# A nanobody against a bacterial VapC family toxin

The surface this nanobody covers is largely hydrophobic, spanning helices, strands and loops of a bacterial VapC family toxin from a type II toxin-antitoxin system. Every structure and binding outcome here is computed, and nothing has been measured.

Target sequence: MLALVDSGAQVGISAVAWYEFSRGPRTPQQLAVARSFFGPEGVASFSEAVAADAAEVFRSLGCPRTRGNDIAIGVTAVHHGALLLTRNMRDFAGIPDLQLLQA

Starting nanobody: QVQLVESGGGLVQPGGSLRLSCAASGFTFSNYVMSWVRQAPGEGFEWVSSINTDGITLDGDSAKGRFTTSRDDAKNTLYLQMSNLQPEDTGVYYCATISGFFIRIGISSWGQGTQVTVSS

Co-folded model of the target and the binder:
């Protein structure tokens, strides 16, 4: 539970964000607790449409190699009309139409 | 139609306590993760806490150790018990539903909020 917030993991659970959280040193119990915060809709897919938009955003920001996952996460939130919860607002700078919620 | 109505705010001295309530209607409350969000004057929104359908909470740094989030599914009501309030806690407090950790943007997802003012 704390790991989603304290590790800098974004709460706007795109499939990319879930992958980033899940690939860390998590016990099955920690994964189950984190999953319990997903509604019946679960984890948001990284679709072809989201991927195409994320790629365009990536190019428009000057191909920032360290920001690829953050751009994918941010564009996913935009596609859902959602606020993206983050501890690191700068990681999401310049993503069009993205609204942020400070953790 | 989803409706969320916050109440319980007010003016309080530093170190004081308040209990906020959120009355929910228009959806099956017990099936949804619920959140508290606040906005200080002239600032962006800040996540305060979330509570899942089993009553497990996830707290933001500002809430840890001072605020307790709870739910009463029989009354369709979300609560925020706030203690040791400080001036930086001043703002409008909103409740919101979360679907898959996304906080839904829109008038129906947010009420007018309840004002909390902490000043000496």
């Amino acid at each position: 539970m704390l790991a989603l917030v304290d590790s800098g993991a974004q709460v706007g659970i795109s499939a990319v964000a879930w992958y980033e959280f899940s690939r860390g040193p998590r016990t099955p119990q920690q994964l189950a607790v984190a999953r319990s915060f997903f509604g019946p809709e679960g984890v948001a897919s990284f679709s072809e449409a989201v991927a195409a938009d994320a790629a365009e955003v990536f190019r428009s920001l000057g191909c920032p190699r360290t920001r690829g996952n953050d751009i994918a996460i941010g564009v996913t939130a935009v596609h859902h009309g959602a606020l993206l919860l983050t501890r690191n607002m700068r990681d999401f700078a310049g993503i069009p139409d993205l609204q942020l919620l400070q953790a | 139609q989803v409706q969320l109505v916050e109440s319980g705010g007010g003016l309080v001295q530093p170190g004081g306590s308040l209990r906020l309530s959120c009355a929910a209607s228009g959806f099956t409350f017990s099936n949804y993760v619920m959140s508290w969000v606040r906005q200080a004057p002239g600032e962006g929104f800040e996540w305060v806490s979330s509570i899942n359908t089993d009553g497990i909470t996830l707290d933001g740094d500002s809430a840890k150790g001072r605020f307790t989030t709870s739910r009463d599914d029989a009354k369709n009501t979300l609560y925020l018990q706030m203690s040791n309030l400080q001036p930086e806690d001043t703002g409008v407090y909103y409740c919101a539903t979360i679907s898959g950790f996304f906080i839904r943007i829109g008038i129906s997802s947010w009420g007018q909020g309840t004002q909390v003012t902490v000043s000496s």

Numbering runs sequentially along each chain rather than by an antibody scheme. In the starting model, CDR1 and CDR2 gather around target F37, CDR3 reaches target I13, F38 and L83, and the framework lies against target L101 and Q102. Each mutant is made from the template, the best design so far, and compared with it. Changes are always in the binder, and target residues are labelled as such.

## 1. T57I and G100L

T57 in CDR2 grazes target F37, and G100 in CDR3 has no stable contact. The predicted verdict on T57I with G100L is essentially unchanged binding, so the template stays.

The pose shifts and L100 packs against target L85, while I57 still only grazes target F37. An added hydrophobic contact does not necessarily bring a net gain.

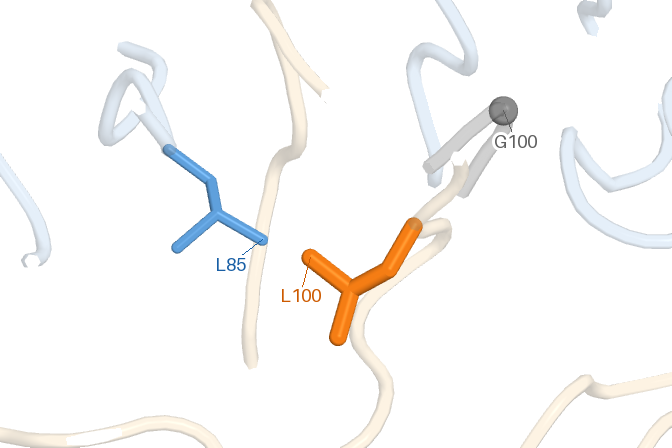
G100L beside target L85, with the old binder overlaid on the new pose, the old side chain gray, the new one orange and target residues blue. These views use one predicted model apiece and draw its polar contacts as dashes; the description keeps to bonds found in a majority of the models.

## 2. N52L and I105L

N52 in CDR2 hydrogen-bonds to target S36 and packs against target F37. I105 in CDR3 rests on target L83. Under N52L and I105L, predicted affinity goes down, and the template is kept.

The mutant has no reliable pose. Leucine's side chain cannot hydrogen-bond, so position 52 is a plausible cause, though the two changes are not separated.

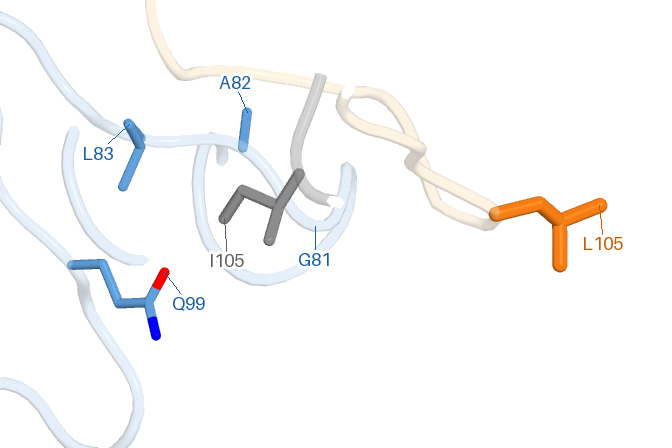
I105L overlaid on the earlier pose, near target G81, A82, L83 and Q99.

## 3. I56W, T57W and F101D

In CDR2, I56 packs against target F37 and T57 brushes it. F101 in CDR3 lies against target I13 and F38. Relative to the template, I56W with T57W and F101D is predicted to bind worse, and is dropped.

No convincing complex emerges. Aspartate puts a charge where an aromatic ring met hydrophobic side chains, and two tryptophans may crowd CDR2. Either could explain the loss.

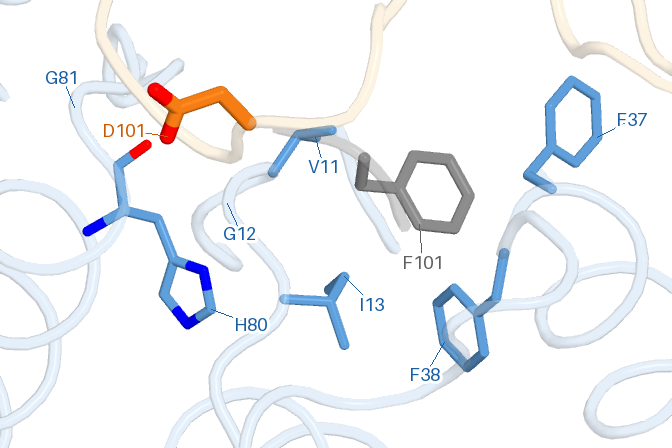
F101D overlaid on the earlier pose, near target I13, F37 and F38.

## 4. I98S, S99K and S108A

None of these CDR3 residues holds a steady contact with the target. If I98S, S99K and S108A are introduced, binding is expected to be impaired, so none is kept.

The binder's placement becomes uncertain, which the old contacts do not explain. Perhaps the changes disturb the loop's shape, or the lysine lacks room.

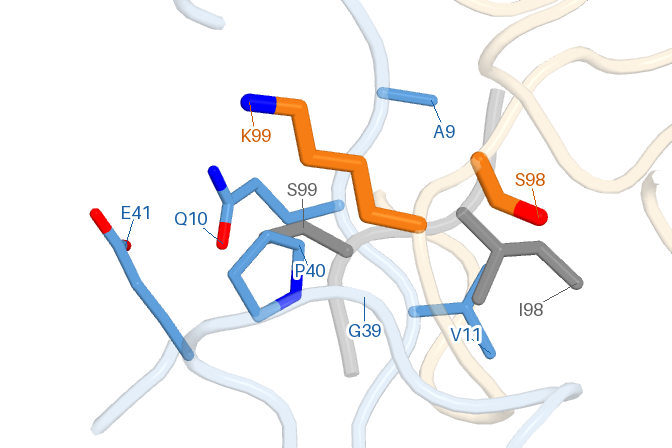
S99K and I98S near target Q10, V11, P40 and E41.

## 5. V33I, I56V and I103V

V33 in CDR1 and I56 in CDR2 both touch target F37, while I103 in CDR3 packs against target L101. The mutant carrying V33I, I56V and I103V is a worse predicted binder than the template, and is set aside.

It has no dependable pose. Each change adds or removes just one carbon, which suggests that at least one of these sites is sensitive to size.

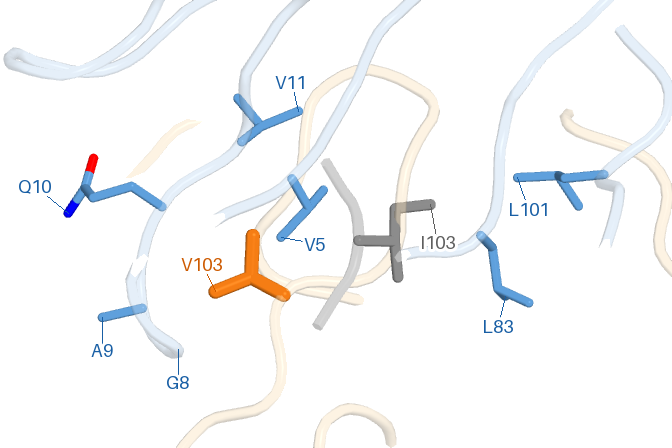
I103V near target V5, V11, L83 and L101.

## 6. S50D, L58W and I103A

S50 and L58 in CDR2 pack against target F37, and I103 meets target L101. The computed verdict on S50D, L58W and I103A is reduced binding, and the template stands.

Again the complex is poorly defined. A charge beside an aromatic ring, excess bulk at 58 and a gap left by alanine are all possible causes.

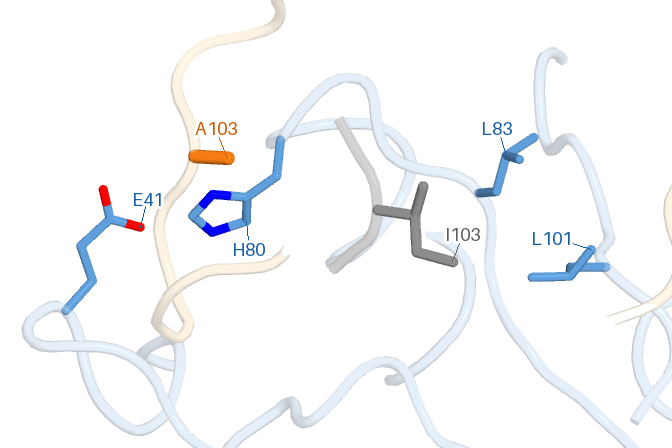
I103A overlaid on the earlier pose, near target L83 and L101.

## 7. I105R

I105 in CDR3 lies against the strand residue L83 of the target. Under I105R, predicted affinity goes up, and this mutant becomes the template.

The pose shifts, and R105 still packs against target L83. Arginine's carbon stem can likely preserve the hydrophobic contact while its charged tip faces water. No new salt bridge appears at this position, so the gain may come from the altered seating.

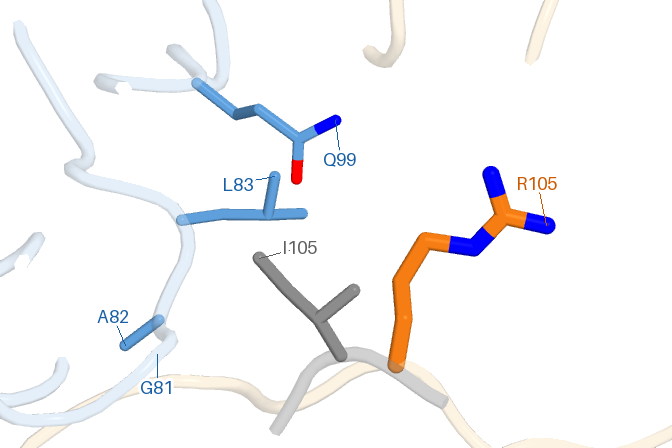
I105R near target G81, A82, L83 and Q99.

## 8. N52S and L58G

N52 hydrogen-bonds to target S36, and both it and L58 pack against target F37. Relative to the template, N52S with L58G is predicted to bind far worse, and is discarded.

No trustworthy pose remains. Serine is polar but may be too short to replace asparagine, and glycine removes the leucine side chain entirely. Together they probably leave target F37 poorly covered.

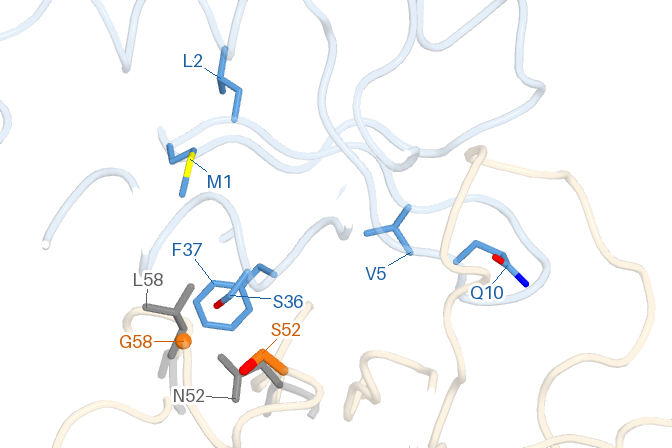
N52S and L58G near target M1, S36 and F37.

## 9. V33I

Binder V33 in CDR1 packs against target F37. If V33I is introduced, the prediction is a large impairment of binding, so valine stays.

The mutant cannot be placed with confidence. One extra carbon is enough, suggesting a very tight fit beside the ring. This change may also account for the result of mutant 5.

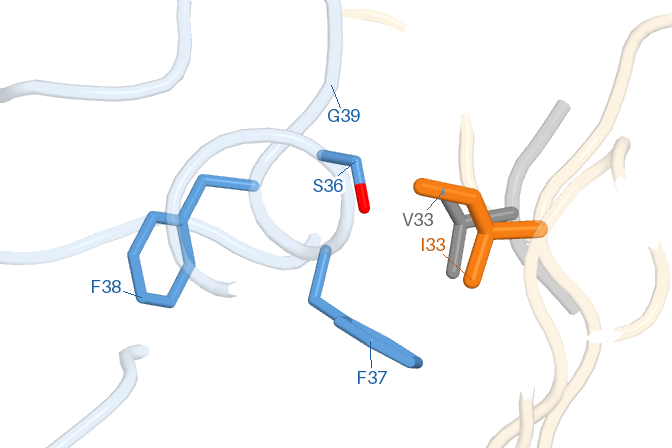
V33I near target S36, F37, F38 and G39.

## 10. S50D

S50 in CDR2 sits against target F37. The S50D mutant is a worse modelled binder than the template, and is not kept.

D50 still touches target F37, but CDR3 loses contacts. F101 gives up a backbone hydrogen bond to target G12, and F102 leaves target G12 and I13. Burying a carboxylate against a phenyl ring is probably costly, and the disturbance seems to spread.

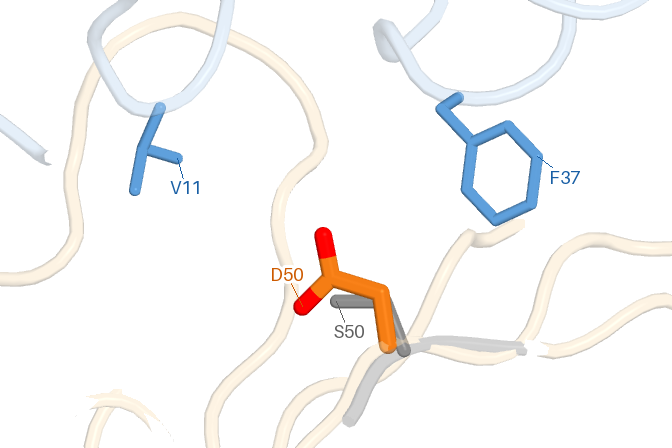
S50D near target V11 and F37.

## 11. I98G and G100T

In the current template's CDR3, I98 packs against target V11 and G100 brushes target F38. The predicted verdict on I98G with G100T is improved binding, and both enter the template.

G98 only grazes target V11, and T100 has no steady contact. F101 loses its backbone bond to target G12, and F102 its packing on target I13. The contacts do not explain the gain. Moving the flexible glycine from 100 to 98 may favor a more suitable loop shape.

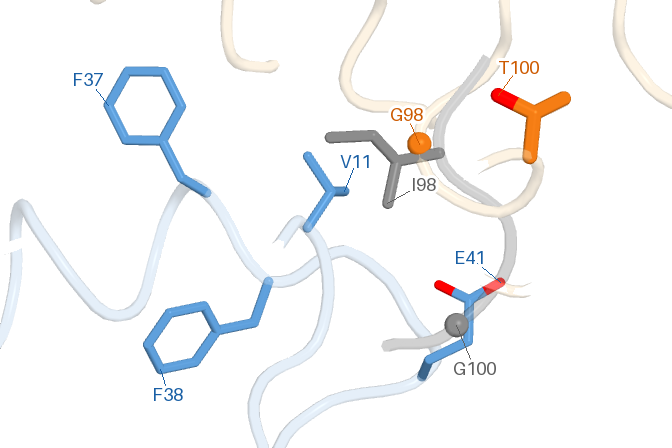
I98G and G100T near target V11, F37, F38 and E41.

## 12. D54N, I56L and S108G

I56 packs against target F37, while D54 in CDR2 and S108 in CDR3 have no stable contacts. Under D54N, I56L and S108G, computed affinity goes up, and all three are carried forward.

L56 stays on target F37, and N54 and G108 remain out of contact. The gains lie elsewhere: S99 and F101 pack against target F38, and T100 forms a backbone hydrogen bond with target F37. CDR3 appears to settle more closely, though no single change can be credited.

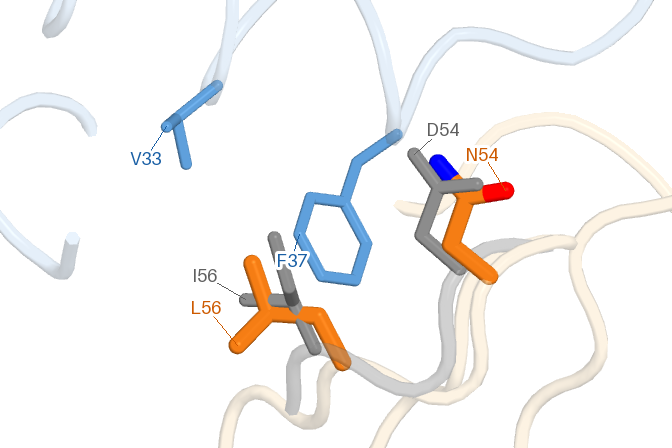
I56L and D54N near target V33 and F37.

## 13. S99K, R104N and R105L

In CDR3, S99 packs against target I13 and F38. R104 forms a salt bridge with target E41 and a hydrogen bond with target H80. R105 rests on target L83 and makes a backbone bond to target G81. Relative to the template, S99K with R104N and R105L is predicted to bind far worse, and is dropped.

The pose is no longer reliable. Asparagine cannot keep the salt bridge, lysine may crowd the site at 99, and leucine removes the arginine that helped in mutant 7. All three could contribute.

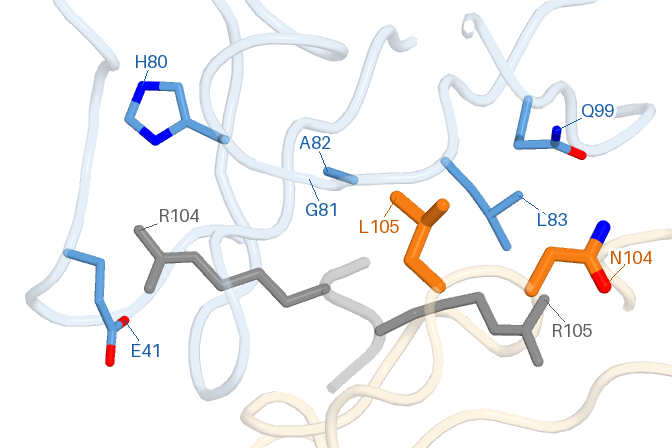
R105L and R104N near target E41, H80, G81 and L83.

## 14. N31D and I107S

N31 in CDR1 just reaches target P40, and I107 in CDR3 has no steady contact. If N31D and I107S are introduced, binding is expected to stay about the same, so the template is retained.

D31 still grazes target P40, and S107 remains clear of the target. Both positions seem peripheral enough to accept a charge or a smaller polar group.

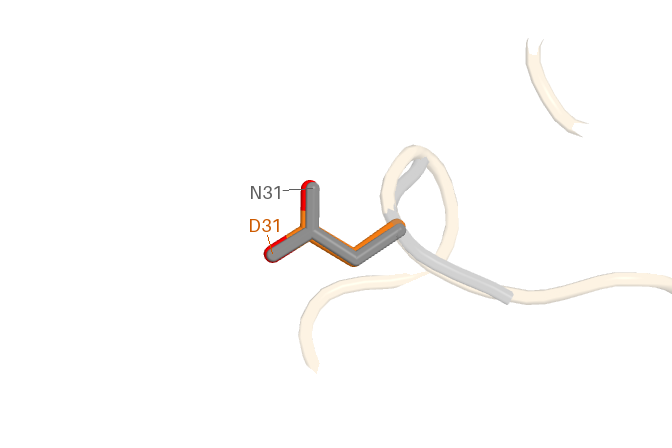
N31D, with no target residue close enough to be drawn.

## 15. N52T

N52 hydrogen-bonds to target S36 and packs against target S36 and F37. The N52T mutant is a far worse predicted binder than the template, so asparagine stays.

This single change leaves no credible pose. Leucine and serine also appeared here in weaker mutants, which suggests that neither similar size nor a hydroxyl is enough. The site probably needs the reach and geometry of asparagine's amide.

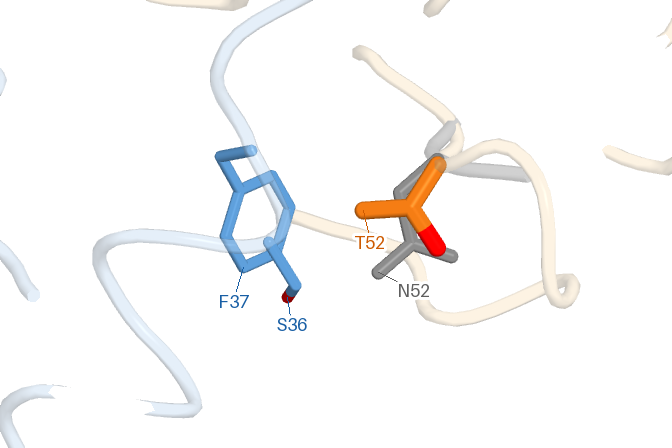
N52T near target S36 and F37.

## 16. Y32W, S99R and I103P

Y32 in CDR1 packs against target P40, and S99 against target I13 and F38. I103 touches target L101 and forms a backbone hydrogen bond with target L83. The computed verdict on Y32W, S99R and I103P is greatly reduced binding, and none is kept.

The pose shifts, W32 and P103 have no steady contacts, and R99 only grazes target Q10. Framework F45 leaves target L83, F101 leaves target V11, and T100 loses its bond to target F37. Proline lacks a backbone NH and may break the pairing with the target strand, while the two larger residues may not fit.

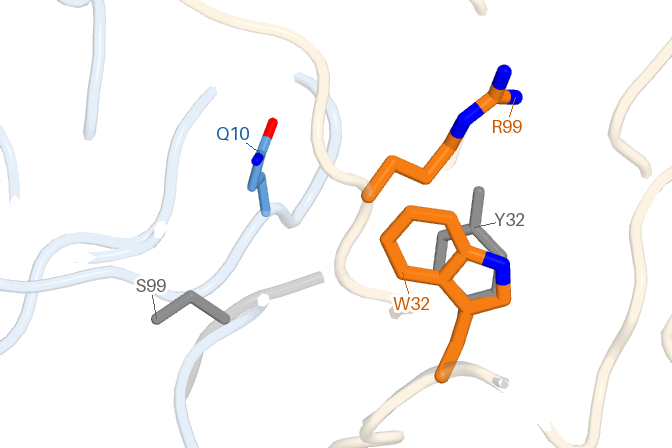
S99R and Y32W with target Q10, the old binder overlaid on the new pose.

## 17. T100V and F101R

T100 makes a backbone hydrogen bond with target F37. F101 is now surrounded by target L4, V11, G12, F37, F38 and L85, and its backbone bonds to target L85. Under T100V and F101R, predicted affinity goes down, and the template stands.

V100 has no stable contact, and R101 packs only against target I13. R104 loses its salt bridge to target E41, and R105 its bond to target G81. As with aspartate in mutant 3, a charge probably suits this hydrophobic pocket poorly, although neither change at 101 is tested alone.

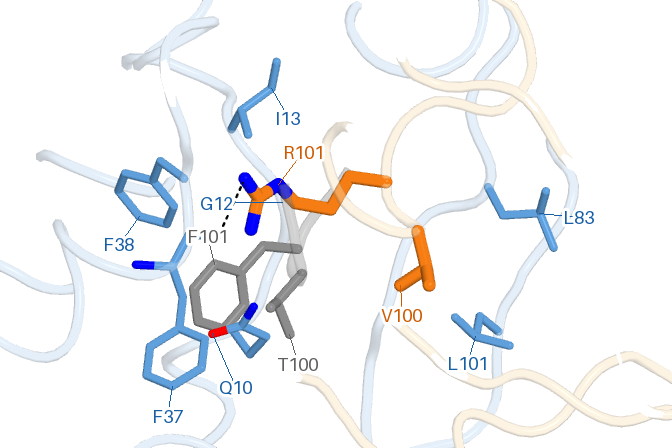
F101R and T100V near target I13, F37 and F38, with the old binder overlaid on the new pose.

## 18. T57L and I107S

T57 brushes target F37, and I107 has no steady contact. Relative to the template, T57L with I107S is predicted to bind better, and becomes the new template.

L57 lightly touches target M1 as well as F37, while S107 stays out of contact. I107S was also in the neutral mutant 14, so leucine is the likelier contributor. Still, it is not isolated, and such light contact explains little.

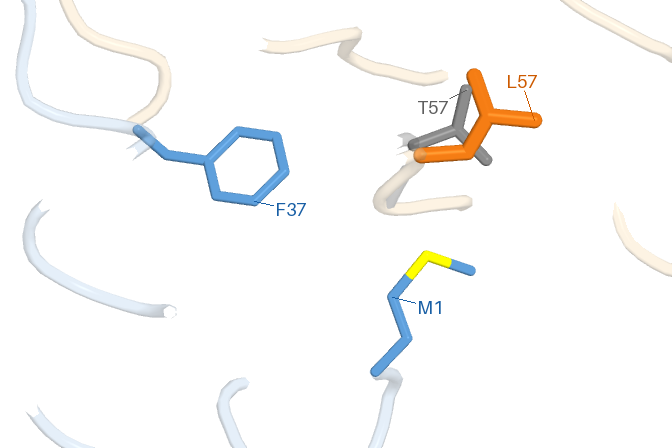
T57L near target M1 and F37.

## 19. L57T and T100G

L57 grazes target M1 and F37, and the backbone of T100 bonds to target F37. If L57T and T100G are introduced, binding is expected to be greatly impaired, so the template is kept.

The pose shifts, T57 only brushes target F37, and G100 loses its bond and merely grazes target L85. F101 trades target V11 for packing on target I13 and a backbone bond to target G12. Y32 leaves target P40, and N52 no longer packs against target S36. Threonine at 57 was compatible with earlier templates, so the likelier cause is a second glycine, close to G98, loosening CDR3.

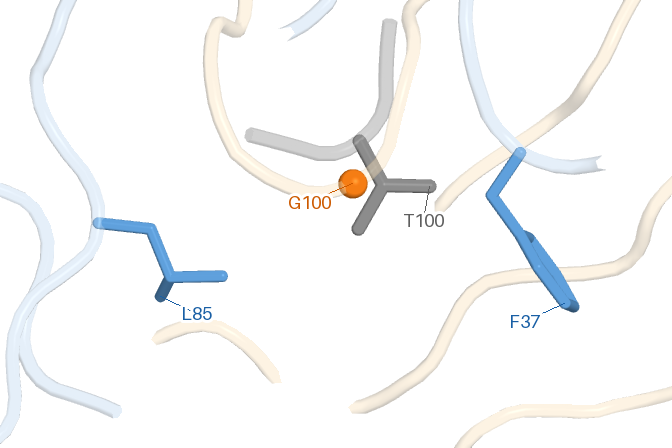
T100G near target F37 and L85.

## The best design and what the target favors

The best design is mutant 18, which carries D54N, I56L, T57L, I98G, G100T, I105R, I107S and S108G. Its modelled interface is confident, and it is predicted to bind far better than the starting nanobody.

Final sequence: QVQLVESGGGLVQPGGSLRLSCAASGFTFSNYVMSWVRQAPGEGFEWVSSINTNGLLLDGDSAKGRFTTSRDDAKNTLYLQMSNLQPEDTGVYYCATGSTFFIRRGSGSWGQGTQVTVSS

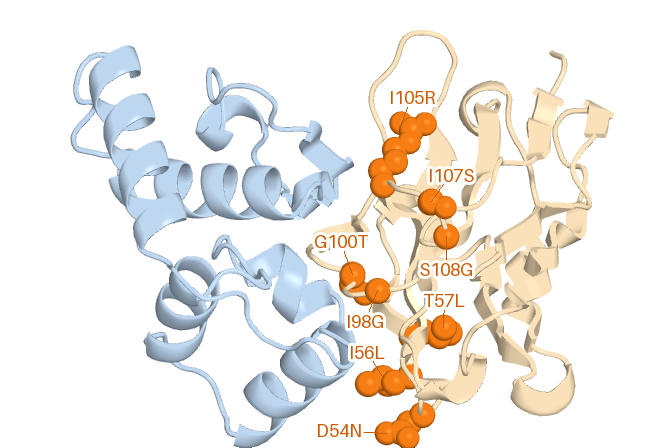
The final complex, with the target pale blue, the binder pale orange and side chains that differ from the start as orange spheres.

The predictions favor a close, uncharged enclosure for target F37: valine at binder 33, serine at 50 and leucines at 56 and 58, with asparagine at 52 bonding to target S36. The clearest things to avoid are V33I, S50D and N52T, each unfavorable on its own.

In CDR3, the models favor a phenylalanine at 101 among target V11, F37, F38 and L85, and place F102, never varied, against target I13, A77 and L84. I103 covers target L101, R104 pairs with target E41, and arginine is preferred to isoleucine at 105. Backbone bonds from 101, 103 and 105 run along target L85, L83 and G81, and glycine at 98 with threonine at 100 seems to suit this arrangement. Long basic residues at 99, charges at 101, and smaller residues or proline at 103 are best avoided, though that evidence comes only from combined changes.

The framework contacts are never varied. V37, F45, W47 and W110 cover the hydrophobic patch around target L83 and L101, and D61 forms a salt bridge with target R87. The predictions favor preserving this hydrophobic core and exploring its periphery and the residues that shape CDR3.